# Designing a minibinder for a DUF721 domain protein

A tyrosine, with its broad ring and hydrogen-bonding hydroxyl, stands on a strand of the DUF721 domain-containing protein from Thermodesulfobacterium. Nearby lie helices and loops that mix oily and charged side chains. This protein, possibly one domain of a longer chain, is our target.

Target sequence: MFSFKEILKELNLPPEVKKSIIALELAQKNWEKVIHPDFFKKTKPYSFNHGTLVIEVPNHYYLQILSSQALEILERLESFAPSDLKPLFKNLKFIINPSLEKET

The binder is a helical minibinder of 69 residues.

Starting sequence: SKLEKKIDKVFKDLGDDLRKVKIKAVKKFEKKGGDEEVIEFLITILRVLKNNGEDDEDLLESVIEKILS

Co-folded model of the target and the binder:
């Protein structure tokens, strides 16, 4: 069994970087529970920095739809955050990656 | 493989001046036998490090060494 928490403890990384790794891992692990079933297959969390989760979407249609759901997405993400890290997910940012239209 | 393409993309984004770090990561990946969970975790960390401006060569090497050891 591979323990990511044990690995993070042994690395001398800045606390904000460790927080970003944890946040991104939580989003990736729970993505099917965060994003509506119609959209999760062509979207993915890309990075995290200072409370902002960057999400890759395939086109402007996905961007508009997910932006309209931003509050719900943030609430679902925050429900997975450990209590000692809350508030963890504060904002969403979307970037378009057209290559996602061909994958899935 | 799909994981190898992900590793190549991450190191491309990190820059060509990190060639030694990439070579070391590939060697350790082969030794680990391609454990996808470990590699996906490494990719996640490297991307966060790049996005936070923590892409120092010694740091990246120590992270790779620790995760793939």
């Amino acid at each position: 069994m591979f323990s990511f928490k044990e690995i993070l403890k042994e690395l001398n990384l800045p606390p904000e970087v460790k927080k970003s790794i944890i946040a991104l891992e939580l989003a990736q692990k729970n993505w099917e529970k965060v994003i509506h079933p119609d959209f999760f297959k062509k979207t993915k969390p890309y990075s995290f920095n200072h409370g902002t989760l960057v999400i890759e979407v395939p086109n402007h249609y996905y961007l508009q739809i997910l932006s309209s759901q931003a509050l719900e997405i943030l609430e679902r993400l925050e429900s997975f955050a450990p209590s000692d890290l809350k508030p963890l997910f504060k904002n969403l940012k979307f970037i378009i990656n057209p290559s996602l239209e061909k994958e899935t | 493989s799909k994981l190898e393409k992900k590793i190549d993309k991450v190191f491309k984004d990190l820059g060509d001046d990190l060639r030694k770090v990439k070579i070391k990561a590939v060697k350790k990946f082969e030794k680990k036998g391609g454990d996808e969970e470990v590699i996906e975790f490494l990719i996640t960390i490297l991307r966060v490090l790049k996005n936070n401006g923590e892409d120092d060569e010694d740091l990246l090497e120590s992270v790779i060494e620790k995760i793939l050891s």

Every structure and outcome here comes from prediction, and none from a binding measurement. Each trial mutates the binder and is compared with the running best, initially the starting design, which the model cannot place reliably on the target.

## The binder's helices and the target's strand

Is the binder predicted to be weaker or stronger with glutamate 57 to lysine, in helix 4? Neither. The model cannot settle on a binding position with either charge, so there are no contacts to interpret. The starting design remains the running best.

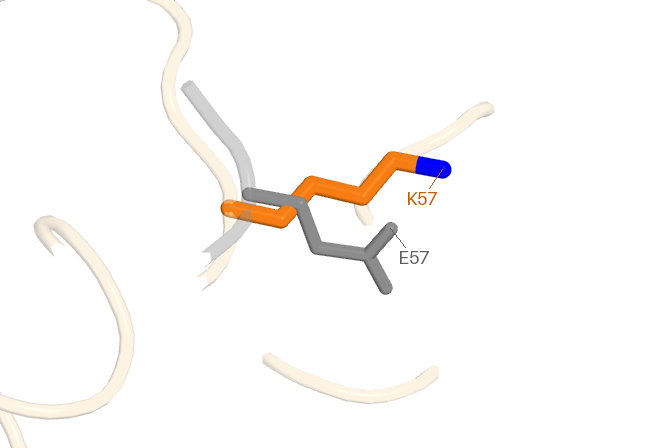
Glutamate 57 to lysine, with the old side chain gray and the new one orange; target residues, blue in these close-ups, are too distant to appear here. Throughout, dashed lines are the polar contacts of just the one model drawn; some don't hold up in repeat predictions, and the text doesn't count them.

Does asparagine 51 to alanine, in helix 3, push the predicted affinity up or down? Up. The binder now takes a defined position, with the backbone of Ala51 hydrogen bonded to the target's Asn49. Since that bond needs no side chain, alanine may help by letting the helix approach closely, and it also favors helix formation more than asparagine does. Ala51 is carried forward.

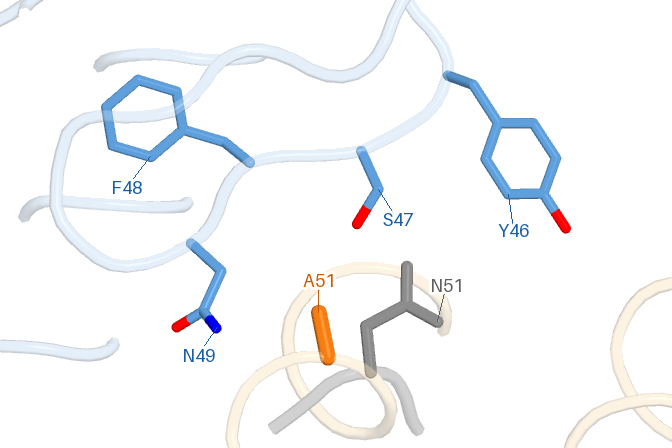
Asparagine 51 to alanine, beside the target's Tyr46, Ser47, Phe48 and Asn49.

Is there any predicted binding penalty from lysine 5 to arginine, in helix 1? None, and no bonus either. Neither side chain makes a lasting contact with the target, so exchanging one positive residue for another probably matters little here. Lys5 stays.

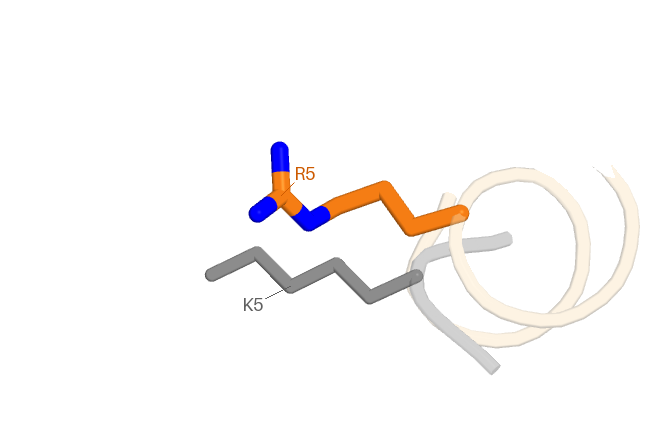
Lysine 5 to arginine, with no target residue near enough to show.

Is the variant with glutamate 54 to phenylalanine, in the loop after helix 3, predicted to bind more strongly? No, it appears to bind more weakly. Glu54 only grazes the target's Pro14 and Val17, and with phenylalanine the binder's placement becomes uncertain. Those nonpolar neighbors might seem to invite a ring, but this loop position may need a flexible, water-friendly side chain. Glu54 is kept.

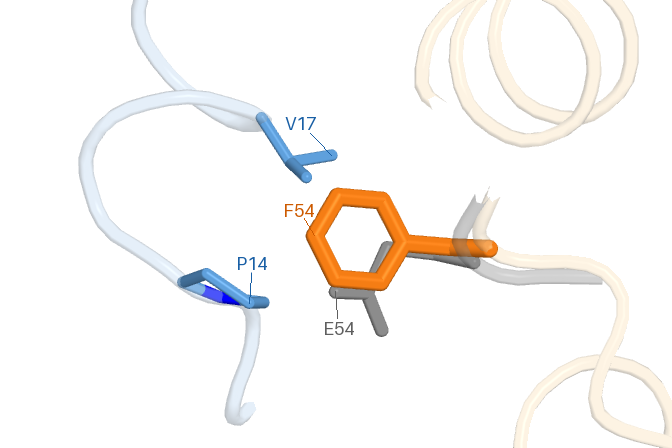
Glutamate 54 to phenylalanine, near the target's Pro14 and Val17.

Is modelled binding weaker or stronger with alanine 51 to asparagine in helix 3, plus leucine 59 to tyrosine in helix 4? Weaker. Ala51 had bonded to the target's Asn49 and Leu59 had rested against its Leu13, but the variant has no dependable docking position. The earlier trial at position 51 suggests that restoring asparagine could be enough to explain this, leaving the effect of tyrosine unknown. Both mutations are dropped.

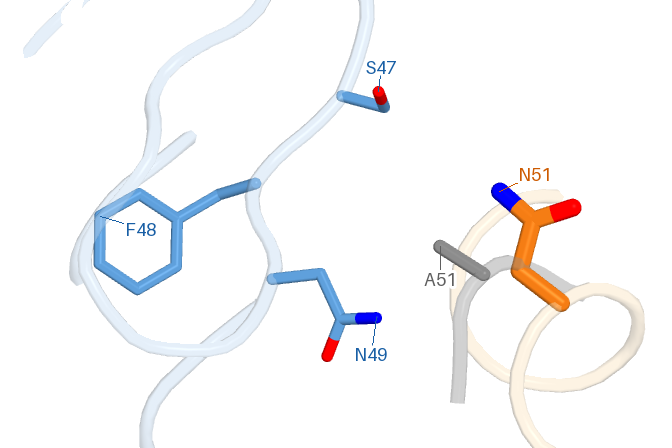
Alanine 51 to asparagine, next to the target's Ser47, Phe48 and Asn49.

## Polar contacts around the site

Which way does lysine 66 to arginine, in helix 4, move the predicted affinity? Neither direction, it seems. Both residues lie against the target's Glu10 and Leu11 and form a salt bridge with Glu10. A long chain ending in a positive charge appears to serve in either form, and Lys66 stays.

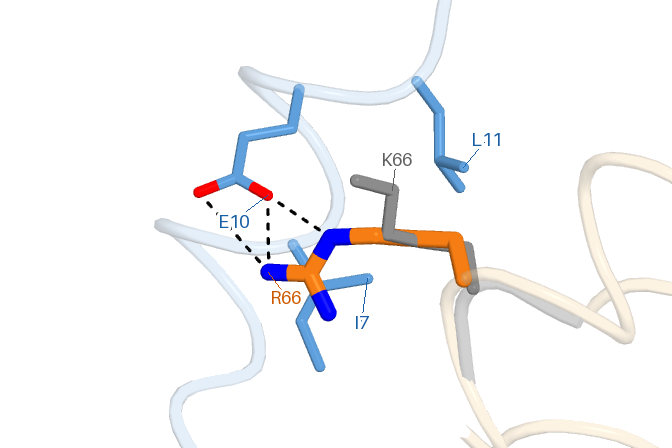
Lysine 66 to arginine, with the target's Ile7, Glu10 and Leu11.

Does asparagine 52 to histidine, at the end of helix 3, carry a predicted binding penalty? No, it brings a bonus. Asn52 merely brushes the target's Val17, Ser20, Phe48 and Asn49. His52 nestles against Glu16, Val17, Ser20 and Asn49, and hydrogen bonds to Ser20 and Asn49. The ring seems to fill the space between the target's helix and strand while offering nitrogens to polar groups on both sides. This becomes the running best.

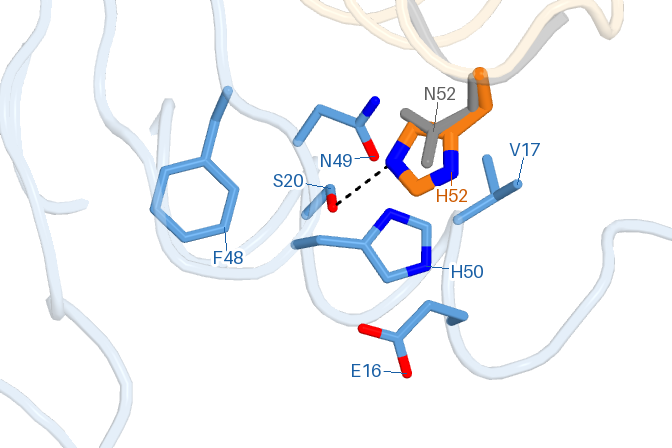
Asparagine 52 to histidine, among the target's Glu16, Val17, Ser20, Phe48, Asn49 and His50.

Is stronger binding predicted with aspartate 13 to glutamine in helix 1, together with isoleucine 45 to leucine in helix 3? No, it appears weaker. Gln13 keeps the hydrogen bond to the target's Tyr46, and Leu45 keeps the contact with its Ile21. The losses come elsewhere: the binder's Thr44 and Arg47 give up hydrogen bonds to the target's Gln28 and Ser47, respectively, and the binder's Val48 leaves the target's Leu24. Leucine's different branching may shift helix 3, though the two mutations cannot be separated. Neither is kept.

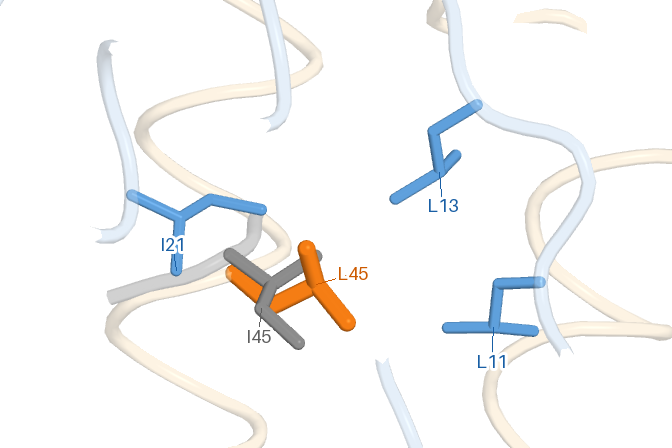
Isoleucine 45 to leucine, facing the target's Leu11, Leu13 and Ile21.

## Helix 3 and its surroundings

Is the binder expected to be weaker or stronger with threonine 44 to tyrosine, in helix 3? Much weaker. Thr44 sits against the target's Leu24 and hydrogen bonds to its Gln28, whereas the tyrosine variant cannot be placed with confidence. Both residues carry a hydroxyl, but tyrosine holds it at the end of a broad, rigid ring that probably does not fit here. Thr44 stays.

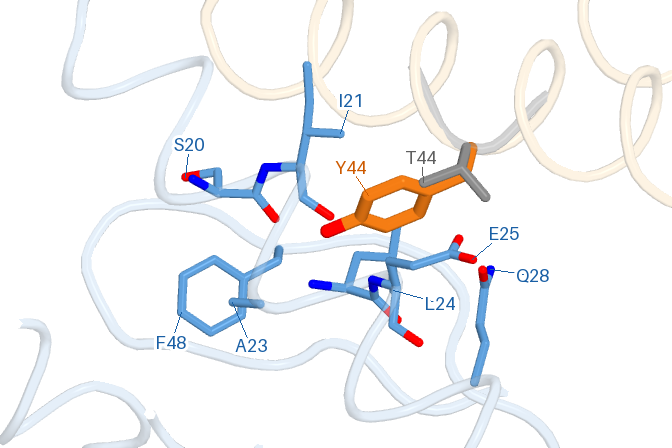
Threonine 44 to tyrosine, overlaid on the earlier design's pose near the target's Ile21, Leu24, Glu25 and Gln28.

Does valine 38 to threonine, early in helix 3, raise or lower the computed affinity? Neither, it seems. Val38 leans on the target's Phe2, which the similarly shaped but more polar threonine only skims. That nonpolar contact apparently contributes little. The running best is unchanged.

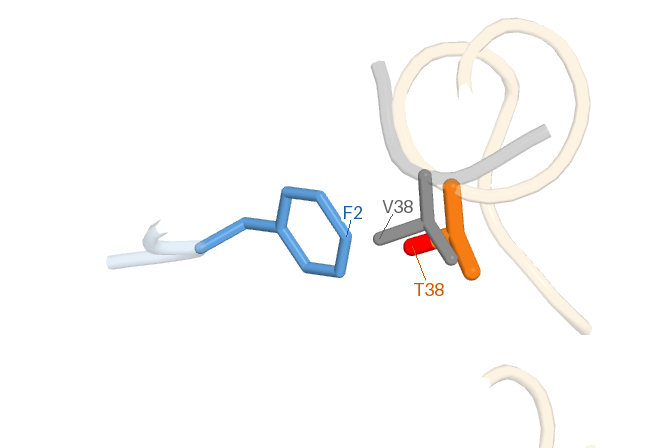
Valine 38 to threonine, beside the target's Phe2.

Is any binding penalty predicted from threonine 44 to arginine in helix 3, combined with isoleucine 67 to valine in helix 4? None; the pair is a bonus. Arg44 gives up threonine's hydrogen bond to the target's Gln28, but lies along Leu24 and Gln28 and forms a salt bridge with Glu25. The binder's Phe41 also gains contact with the target's Glu25, while its Val48 loses the target's Leu24. Position 67 makes only glancing contact with the target's Ile7, before and after.

Arginine can bend in ways tyrosine cannot, which may be why it fits. The salt bridge is a tempting explanation for the gain, but this trial does not isolate it. Both mutations are carried forward.

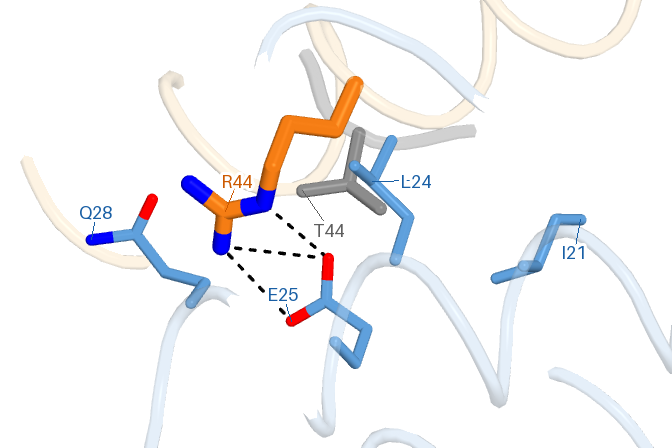
Threonine 44 to arginine, with the target's Ile21, Leu24, Glu25 and Gln28.

Is the variant with phenylalanine 41 to aspartate and alanine 51 to leucine, both in helix 3, predicted to bind more strongly? No, it appears to bind far more weakly. Phe41 covers the target's Phe4, Ile7 and Glu25, while Asp41 reaches only Phe4. Leu51 touches the target's Ser47, Phe48 and Asn49 but lacks the backbone hydrogen bond to Asn49. The binder's Arg44 trades its salt bridge for a hydrogen bond to the target's Gln28, and other contacts shift around the target's N-terminus.

Either mutation could be responsible: one puts a charge on an oily patch, and the other may hold the helix away from the strand. Both are discarded.

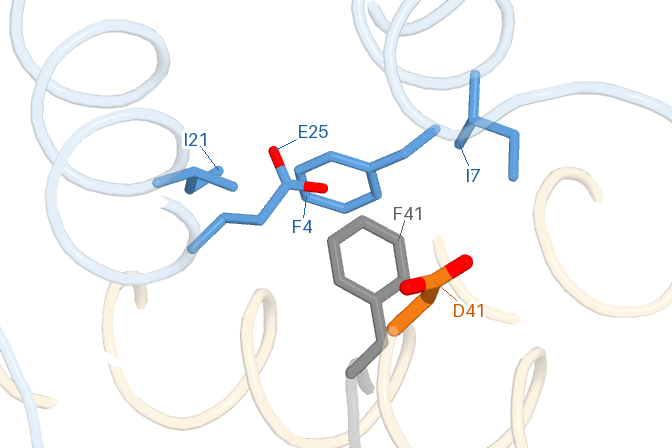
Phenylalanine 41 to aspartate, near the target's Phe4, Ile7, Ile21 and Glu25.

Is predicted binding weaker or stronger with aspartate 35 to tyrosine, in the loop before helix 3, and valine 48 to asparagine, within that helix? Far weaker. The model no longer finds a reliable arrangement for the complex. Asp35 had no persistent target contact, whereas Val48 pressed against the target's Ser20 and Ile21. A polar amide in that close-packed spot is the likelier cause, although the tyrosine cannot be cleared. Neither mutation is kept.

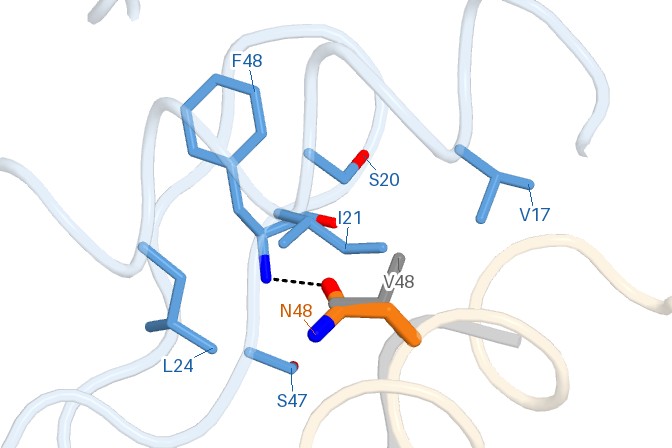
Valine 48 to asparagine, among the target's Val17, Ser20, Ile21, Leu24, Ser47 and Phe48.

Do arginine 44 to threonine in helix 3 and aspartate 56 to serine, in the following loop, push the predicted affinity up or down? Neither direction, it seems. Thr44 exchanges the salt bridge with the target's Glu25 for the hydrogen bond to Gln28. The binder's Val48 regains the target's Leu24, and its Phe41 loses the target's Glu25. Position 56 has no lasting target contact in either form. The two arrangements look roughly equivalent, which cautions against crediting the earlier gain to arginine. The running best keeps Arg44 and Asp56.

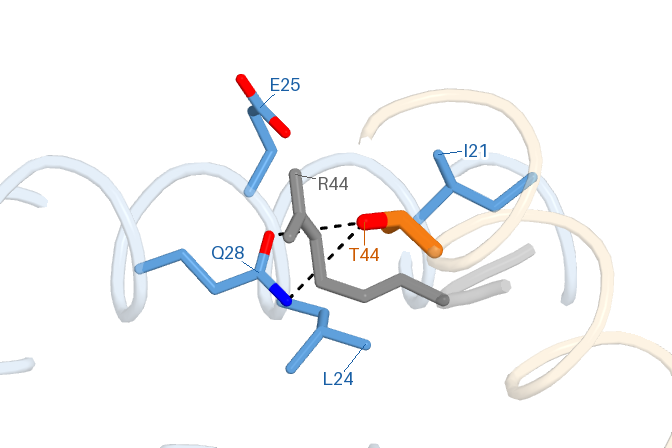
Arginine 44 to threonine, facing the target's Ile21, Leu24, Glu25 and Gln28.

## The flanks of the interface

Is there a predicted binding penalty from glutamate 37 to aspartate and arginine 44 to threonine in helix 3, along with leucine 59 to threonine in helix 4? None; together they are a bonus. Asp37 loses glutamate's contact with the target's Phe2, and Thr44 again bonds to the target's Gln28. Thr59 draws back from the target's Leu13, which the binder's Leu49 now contacts. The binder's Val48 recovers the target's Leu24, while its Phe41 and Ala51 lose packing against the target's Glu25 and Asn49, respectively.

A smaller residue at 59 may let helix 3 settle against the target, but the contacts do not clearly explain the gain. All three mutations enter the running best.

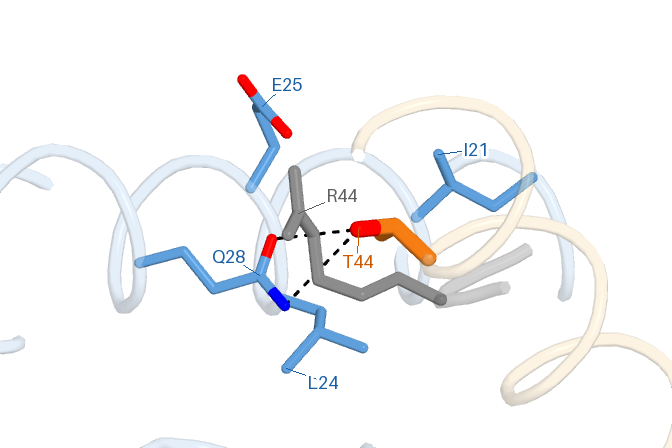
Arginine 44 to threonine, one of this trial's mutations, beside the target's Ile21, Leu24, Glu25 and Gln28.

Is the variant with aspartate 13 to glutamate in helix 1 and serine 62 to aspartate in helix 4 predicted to bind more strongly? Yes, it appears to. In the running best, Asp13 only just reaches the target's Tyr46, whereas the longer Glu13 hydrogen bonds to it. Asp62 lightly touches the target's Asn12, where serine had no regular contact. Glutamate's reach is a plausible reason, though neither mutation is tested alone. Both are kept.

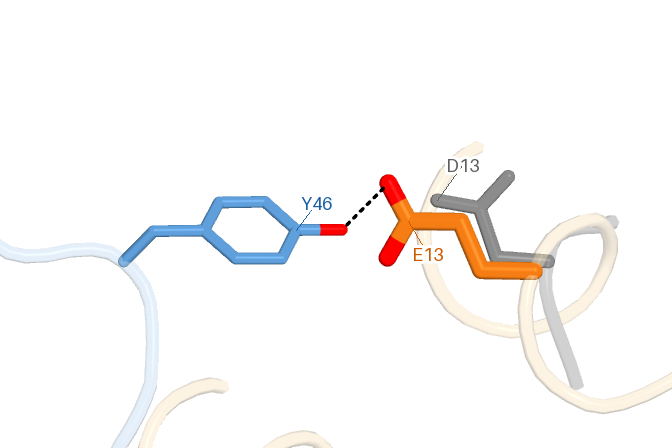
Aspartate 13 to glutamate, next to the target's Tyr46.

## What the target wants from a binder

That variant is the best overall. It is predicted to bind far better than the starting design, with a confidently modelled interface.

Final sequence: SKLEKKIDKVFKELGDDLRKVKIKAVKKFEKKGGDEDVIEFLITILRVLKAHGEDDEDTLEDVIEKVLS

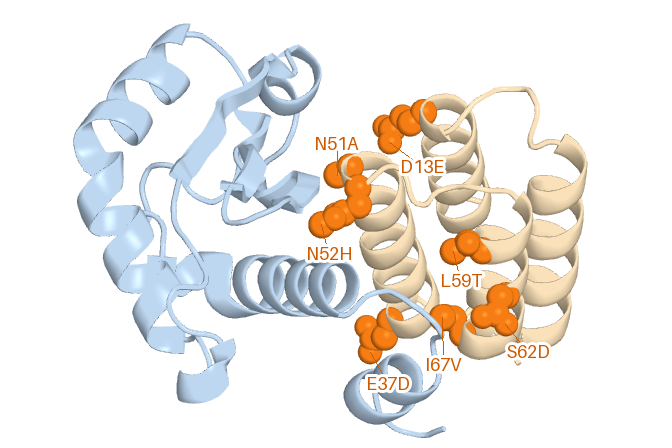
The final complex, with the target pale blue, the binder pale orange and side chains that differ from the start as orange spheres.

The predictions favor an interface carried by the binder's helix 3, with a nonpolar middle. Its Phe41 covers the target's Phe4, Ile7 and Ile21. Its Ile45 meets the target's Ile21, its Val48 meets Ser20, Ile21 and Leu24, and its Leu49 meets Leu13. At binder position 44, either a compact threonine bonded to the target's Gln28 or a flexible arginine paired with Glu25 appears suitable.

The clearest preferences, each shown by a single mutation, are a small alanine at binder position 51, whose backbone bonds to the target's Asn49, and histidine at 52, linking the target's Ser20 and Asn49. Around these, the binder's Arg47 lies against the target's Tyr46 and makes a backbone hydrogen bond to Ser47, its Glu13 bonds to Tyr46, and its Glu54 rests on Pro14. Lysine or arginine at binder position 66 suits the target's Glu10 and Leu11.

The predictions disfavor tyrosine at binder position 44, phenylalanine at 54 and asparagine at 51. Less certainly, because these mutations come in pairs, they argue against aspartate at 41, asparagine at 48 and leucine at 45 or 51.